The target is methylated-DNA--protein-cysteine methyltransferase, from bacteria: MNSDWLAICATVEAIPRGRVASYGQVAELAGLPGRARLVGRVLSHLPPGSEVPWQRVVNARGEISLPDDAGARQRRLLEREGVSFSASGKIDMRRFGVLA

The starting binder is a nanobody, numbered sequentially along its chain: QVQLVESGGGLVQAGGSLRLSCTASGRTDSILLMAWFRQAPGKEREFLATVVWGSDNTYYMDSVKGRFTISRDKGKNTVYLQMDSLKPEDTAVYYCTARVSWTNKANYWGQGTQVTVSS

In silico complex, binder last:
């Protein structure tokens, strides 16, 4: 694994349970400003059984970017952590974001 | 806001061990990650290992995995790097870093400590 991969995983681990961060926020804290797409790539290629809390990463609008079953699973995991979604499927980033 | 002081560097023969320490002071209540880097003469700074402060989970580069161990003592605001089976190519200045904010400008570095491994 290269250093970018490890930095992203460690940064995602730093997101507290019940909180979320955007792909861009993870990239910046990992020392990779502007590399939000790389964050998404790393999280989509996590090995089976990884304990990296990938579910805590959403887009900047507080929306789940993953389609279909993967998106539904992410939502369930976040709801178990106490994160609420609006009727439109958005997370209130002022309430649940890492900067809140 | 946060100061980092490394210690424990020195001269050691190949095959030997050293333990580096890095103590954080100041506004330490918001530490997210602590990590070790090194820089050999004429080379780029190299990431080695990190510990997630809240969970105590660790991540290592393959080059040091199995030989180096990162650990932390939250009560002392201290991160350690236990270095075993040292090789001459481990000779470098070793740096401690800390992340204390969800912005890219809240990254702090220590002054570095020299490790020299003789053959």
């Amino acid at each position: 694994m290269n250093s970018d991969w490890l930095a992203i995983c460690a940064t995602v681990e730093a997101i507290p349970r019940g909180r979320v961060a955007s792909y861009g926020q993870v990239a910046e804290l990992a020392g990779l400003p502007g590399r939000a797409r790389l964050v998404g790539r790393v999280l989509s290629h996590l090995p089976p059984g990884s304990e990296v809390p990938w579910q805590r990463v959403v887009n900047a609008r507080g929306e789940i970017s993953l389609p279909d079953d993967a998106g539904a699973r992410q939502r369930r995991l976040l709801e178990r952590e106490g994160v609420s979604f609006s009727a439109s499927g958005k997370i209130d980033m002022r309430r649940f974001g890492v900067l809140a | 806001q946060v100061q980092l002081v490394e210690s424990g560097g020195g001269l050691v023969q190949a095959g030997g061990s050293l333990r580096l320490s890095c103590t954080a002071s100041g506004r330490t209540d918001s530490i997210l990650l602590m990590a070790w880097f090194r820089q050999a003469p004429g080379k780029e700074r190299e990431f080695l290992a990190t510990v997630v402060w809240g969970s105590d989970n660790t991540y290592y580069m393959d080059s040091v995995k199995g030989r180096f161990t990162i650990s932390r003592d939250k009560g002392k605001n201290t991160v350690y790097l236990q270095m075993d089976s040292l090789k001459p190519e481990d000779t470098a200045v070793y740096y401690c870093t800390a992340r204390v904010s969800w912005t890219n400008k809240a990254n702090y570095w220590g002054q570095g400590t020299q490790v020299t491994v003789s053959s």

All structures and shifts in binding here come from computation, not measurement.

The first mutant pairs N57R in CDR2 with K105T in CDR3. N57 hydrogen-bonds to the target's E13, while K105 has no steady contact. The pair is predicted to favor complex formation and becomes the template, the design on which further changes are made. R57 forms salt bridges with the target's E13 and E51, while T105 makes no lasting contact. A long, positive side chain plausibly suits this acidic patch, though either change could contribute.

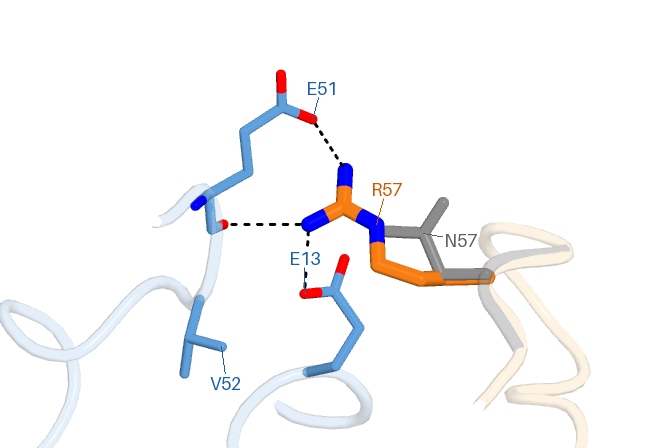
N57R, with the old side chain in gray, the new one in orange and the target's E13, E51 and V52 in blue. Only one of the repeated predictions is pictured each time, with dashes for its possible hydrogen bonds; the description keeps to bonds found in a majority of the models.

S101T alters a CDR3 serine that grazes the target's L29. It probably impairs binding severely. Threonine grazes L29 too, and small shifts elsewhere don't explain the loss.

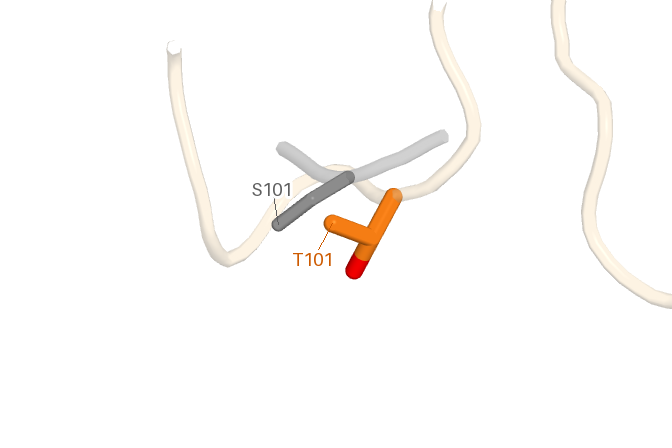
S101T, with no target residue close enough to be drawn.

Next come L33Y, at a CDR1 leucine resting on the target's A10, and S101G, at the serine beside its L29. Together they make for a far worse predicted binder. Both positions keep their contacts, but the binder's M61 loses the target's N2 and S3, and W102 loses A21. Tyrosine's bulk or glycine's flexibility may unsettle the fit.

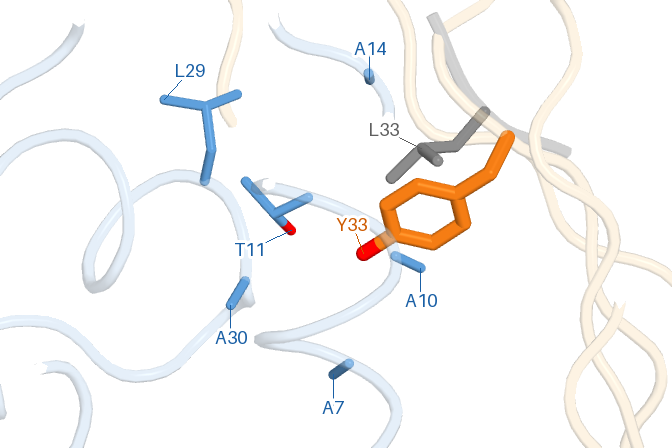
L33Y near the target's A10, T11 and A14.

L33I changes only the leucine on the target's A10. The binder is now expected to bind much more readily, and this becomes the template. I33 reaches the target's T11 and A14 as well as A10, and the binder's T105 picks up L29. Isoleucine branches closer to the backbone, which seems to fit these small helix residues better.

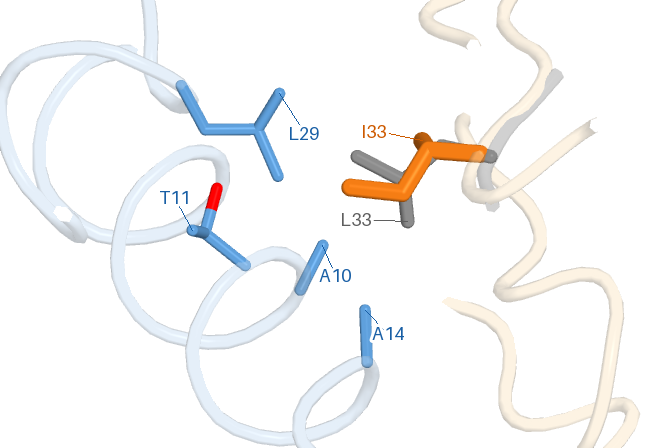
L33I beside the target's A10, T11, A14 and L29.

L32N and I33Y replace CDR1 neighbors, one lying against the target's L29, the other against A10, T11 and A14. The predicted binder is far looser than the template. No reliable bound structure emerges, so the reason is a guess: lost nonpolar contact at 32, crowding at 33, or both.

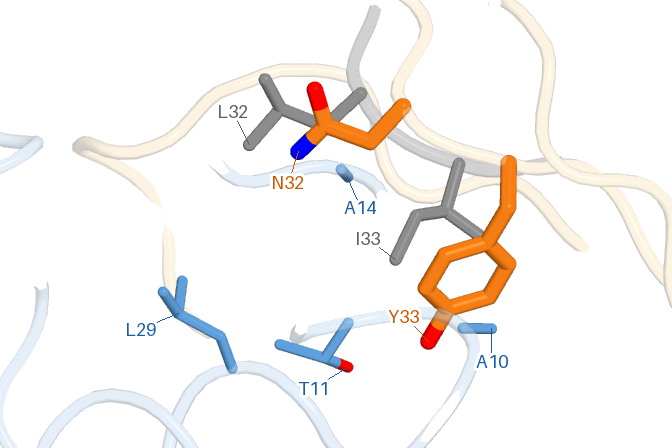
L32N and I33Y with the target's A10, T11, A14 and L29.

R57N and T105F swap out the arginine bridging the target's E13 and E51 and the threonine now touching its E28 and L29. Predicted affinity falls far below the template's. N57 hydrogen-bonds to E13, and F105 keeps threonine's partners. The missing salt bridges are a plausible cause, though the new ring may share the blame.

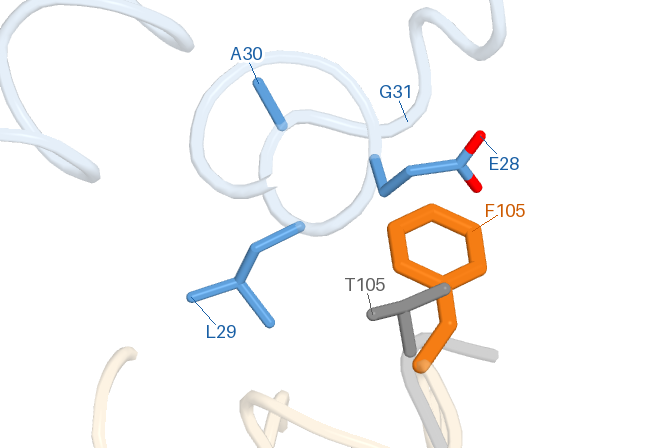
T105F near the target's E28, L29, A30 and G31.

I33Y is now paired with Y59I in CDR2. I33 covers the target's A10, T11 and A14, and Y59 its L6, C9 and A10. The combination likely disfavors complex formation strongly. The model cannot place this binder with confidence, perhaps because both side chains facing A10 change shape at once.

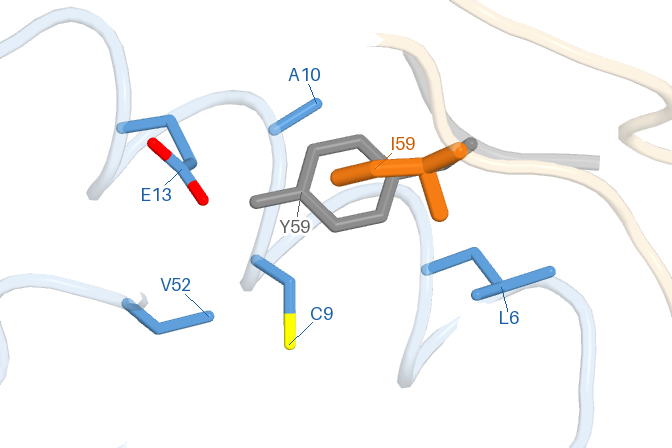
Y59I beside the target's L6, C9, A10 and E13.

S101T and T105V change the serine skimming the target's L29 and the threonine against its E28 and L29. They are predicted to impair binding. Both keep their contacts, while the binder's R57 packs less against the target's E51. S101T is the natural suspect, having fared badly alone.

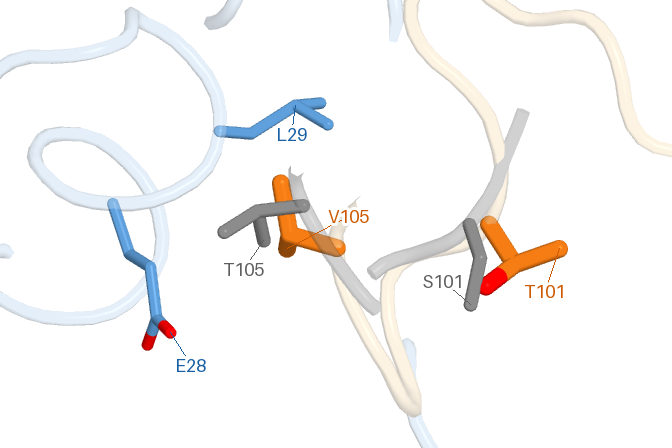
S101T and T105V with the target's E28 and L29.

L32I and T50E alter the leucine on the target's L29 and a CDR2 threonine just brushing its A10. They make for a much worse binder in the model. I32 retains L29 and E50 presses against A10, while the binder's R99 gains a hydrogen bond to the target's T11 and I33 loses touch with it. A charge against nonpolar alanine may be costly.

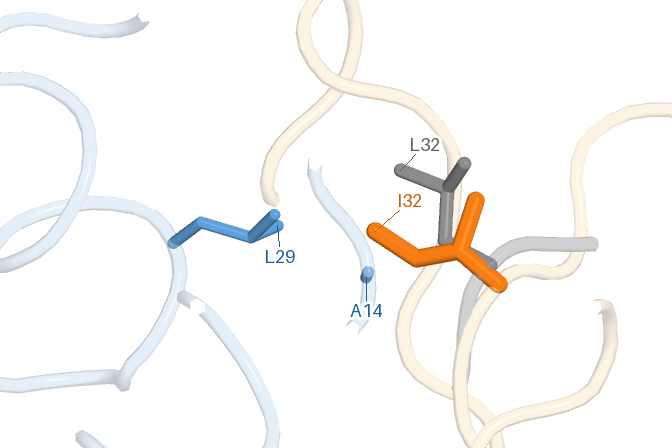
L32I near the target's A14 and L29.

Y59W and W102L change two aromatics. Y59 lies along the target's L6, C9 and A10, and CDR3's W102 nestles among its T11, A14, I15, A21, Q25, L29 and V98. The mutant is predicted to bind far less readily, and its placement is uncertain. Leucine probably cannot fill tryptophan's space, though the larger ring at 59 may also interfere.

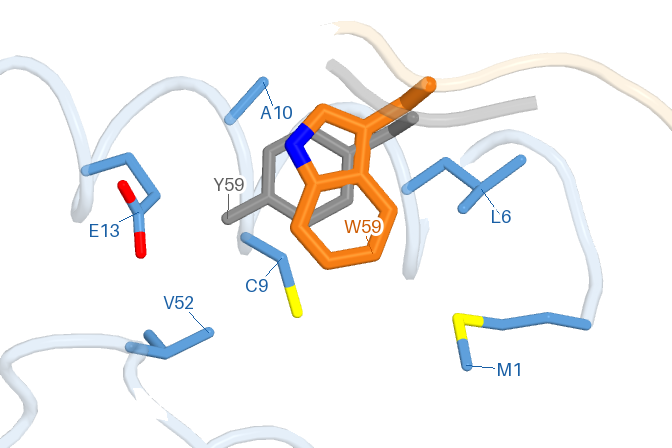
Y59W beside the target's L6, C9, A10 and E13.

S101D and W102F change the serine at the edge of the target's L29 and the same enclosed tryptophan. The binder is expected to be far looser than the template. F102 gains the target's P16 but gives up T11, A21 and Q25, and D101 still only skims L29. The smaller ring may underfill the site, but the other changes at 101 have fared poorly too.

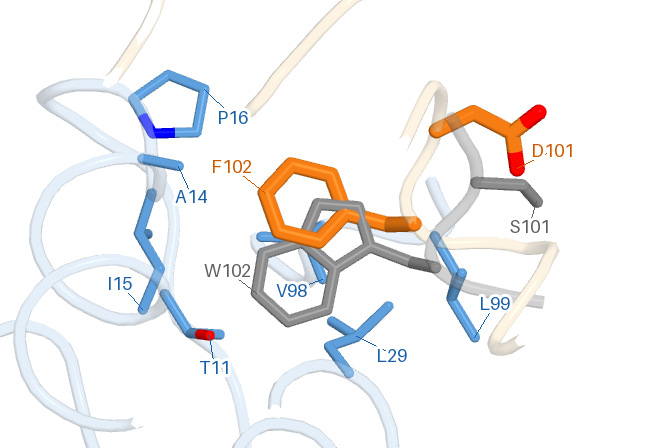
S101D and W102F with target residues including T11, A14, I15, P16 and V98.

S55G and Y59R, both in CDR2, replace a serine lightly touching the target's E13 and the tyrosine over its L6, C9 and A10. Computed affinity drops sharply. G55 has no steady contact, and R59 forms a salt bridge with E13 but leaves A10. The added charge pair apparently cannot make up for what the two old side chains supplied.

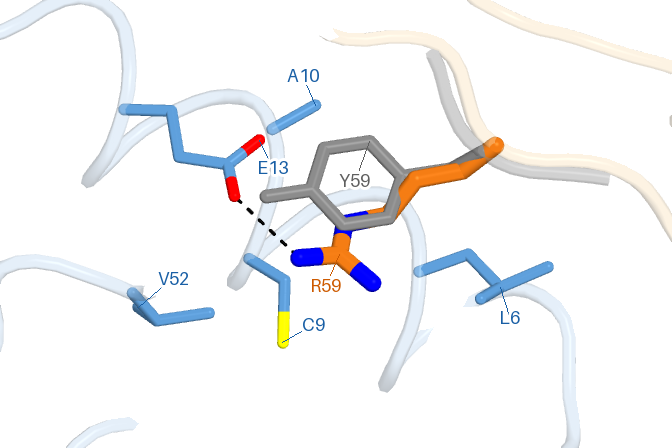
Y59R near the target's L6, C9, A10 and E13.

I33V shortens the isoleucine on the target's A10, T11 and A14, and R99P replaces a CDR3 arginine that touches its L29 and hydrogen-bonds to that residue's backbone. The pair likely disfavors complex formation heavily, and no dependable bound structure results. Proline cannot donate that bond and may distort the loop, while valine offers less surface.

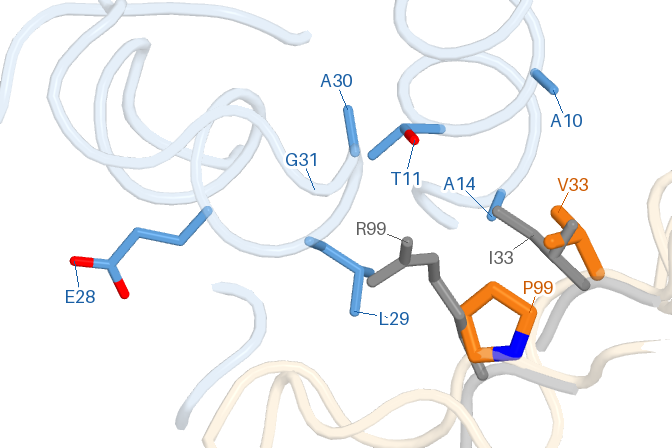
I33V and R99P with target residues including A10, T11, A14 and L29.

R99K changes the same arginine at the target's L29, alongside N107T at a CDR3 position without steady contact. The pair is predicted to improve binding and becomes the template. K99 preserves both the backbone bond and the packing, T107 stays clear of the target, and the binder's R57 packs less against the target's E51. The contacts don't explain the gain or show which change earns it.

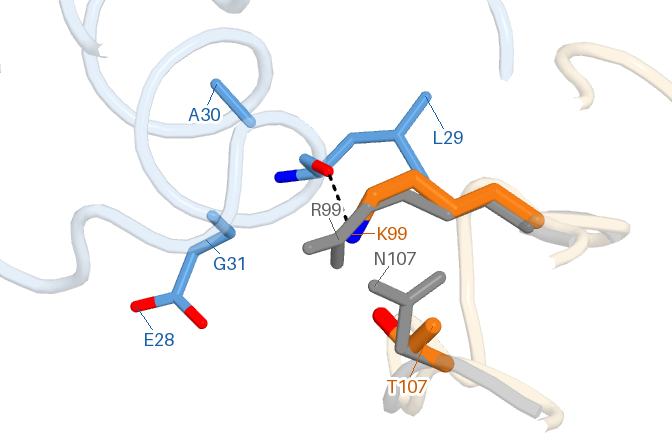
R99K and N107T with the target's E28, L29, A30 and G31.

S55R and T105F replace the serine, now hydrogen-bonded to the target's E13, and the threonine on its E28 and L29. They make for a worse predicted binder. R55 forms a salt bridge with E13 but sits near the target's R56, so repulsion may offset the attraction. F105 keeps the old contacts, and its share is unclear.

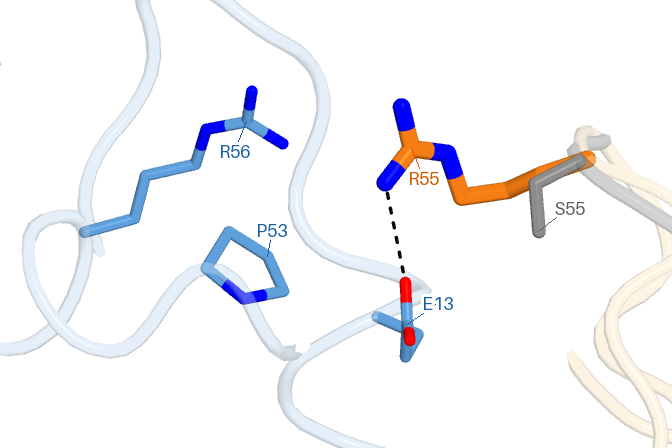
S55R near the target's E13, P53 and R56.

R57N and T105K restore two starting residues. R57 touches the target's E13 and pairs with its E51, while T105 touches its E28 and L29. The binder is now expected to bind less readily. N57 hydrogen-bonds to E13 without reaching E51, and K105 gains a salt bridge to E28 but loses L29. This supports the first pair of changes without separating them.

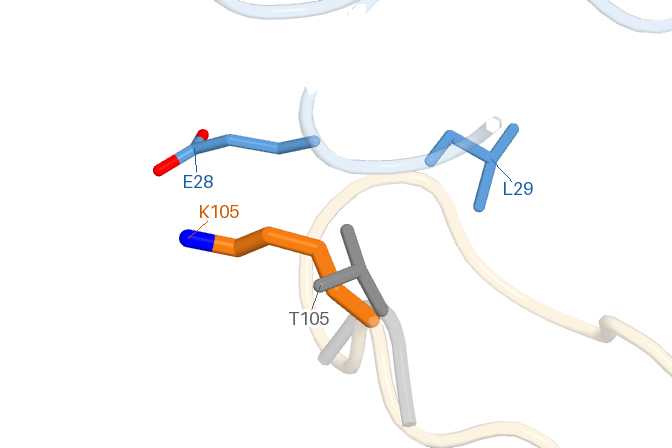
T105K beside the target's E28 and L29.

T50W and T103W enlarge two threonines, one brushing the target's A10, the other, in CDR3, resting on its L99. The modelled binder is looser than the template. W50 spreads over the target's L6, A7 and A10, and W103 stays on L99. The binder's I33 loses the target's T11, as it did in the T50E mutant, hinting that bulk at 50 displaces it.

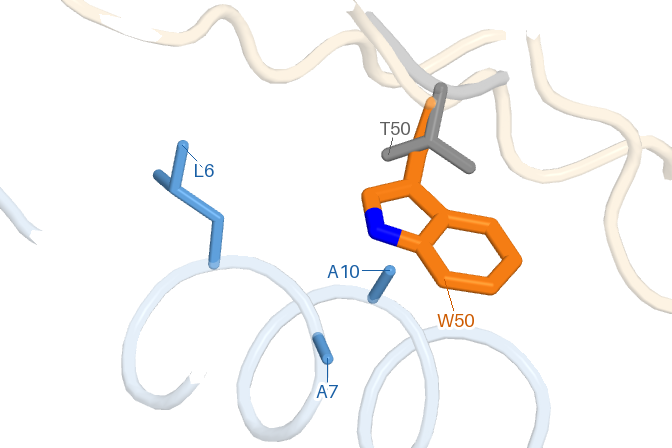
T50W beside the target's L6, A7 and A10.

T103I alone changes the threonine on the target's L99. Predicted affinity stays about the same, and the template is kept. Isoleucine holds the same contact, suggesting that the hydroxyl matters little here.

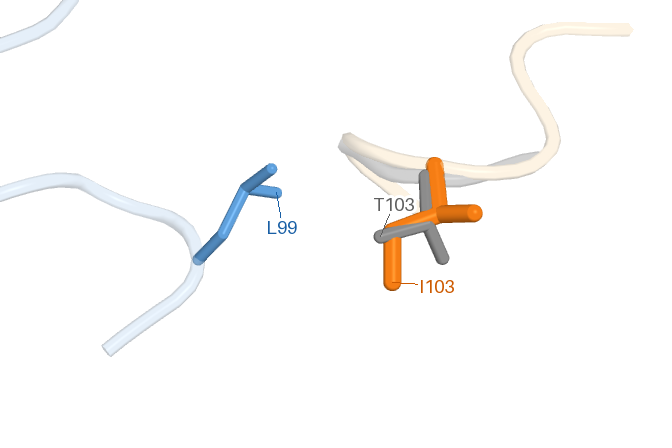
T103I next to the target's L99.

G54S alters a CDR2 glycine with no steady contact, and K99E the lysine bonded to the backbone of the target's L29. The pair likely disfavors complex formation strongly. S54 stays out of contact, while E99 loses the bond and only grazes L29. Glutamate cannot donate to a backbone carbonyl and may be repelled by the target's nearby E28, though losing glycine could also strain CDR2.

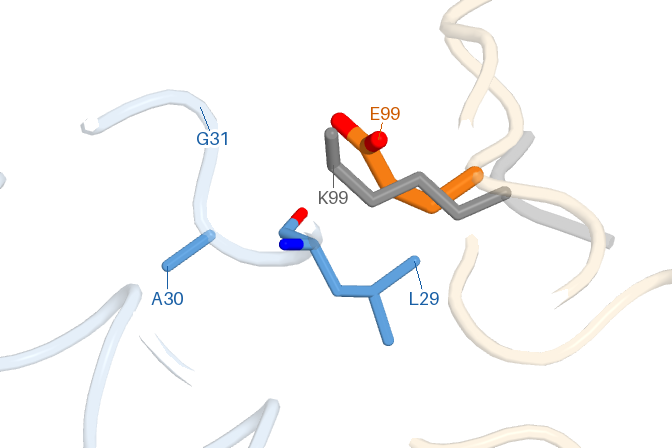
K99E near the target's L29, A30 and G31.

The best design carries L33I, N57R, R99K, K105T and N107T. It is predicted to bind far better than the start, with a confidently modelled interface: QVQLVESGGGLVQAGGSLRLSCTASGRTDSILIMAWFRQAPGKEREFLATVVWGSDRTYYMDSVKGRFTISRDKGKNTVYLQMDSLKPEDTAVYYCTAKVSWTNTATYWGQGTQVTVSS

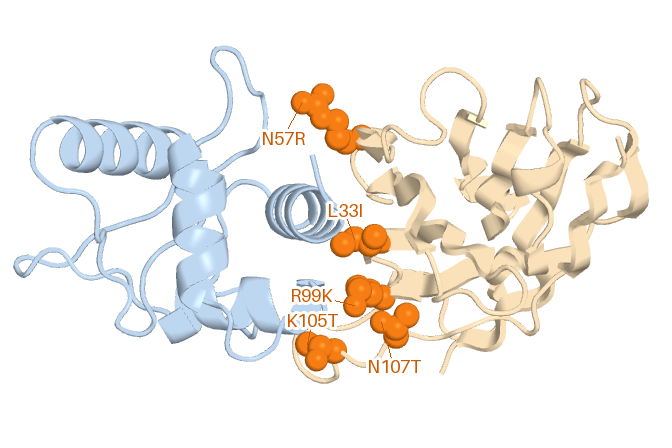
The final complex, with the target in pale blue, the binder in pale orange and the changed side chains as orange spheres.

The predictions favor close nonpolar packing along the target's helix from L6 to A14. The clearest gain comes from isoleucine at binder position 33, against A10, T11 and A14. Y59 and V52 cover the same helix, with the framework's F47 and M61 near its start, while W102 fills the site lined by the target's I15, A21, L29 and V98.

Around this core, the favored binder has R57 at the target's E13 and E51, a small hydrogen-bonding S55 at E13, and a positive donor, K99, at the backbone of L29. Threonine serves at binder position 105, and threonine or isoleucine at 103.

The predictions argue for leaving the binder's S101 alone and, less firmly because these changes came in pairs, for avoiding tyrosine at 33, larger residues at 50, replacements for Y59, smaller residues at 102, and proline or glutamate at 99. Extra salt bridges are no guarantee: the mutants that add them at 55, 59 and 105 all lose predicted affinity.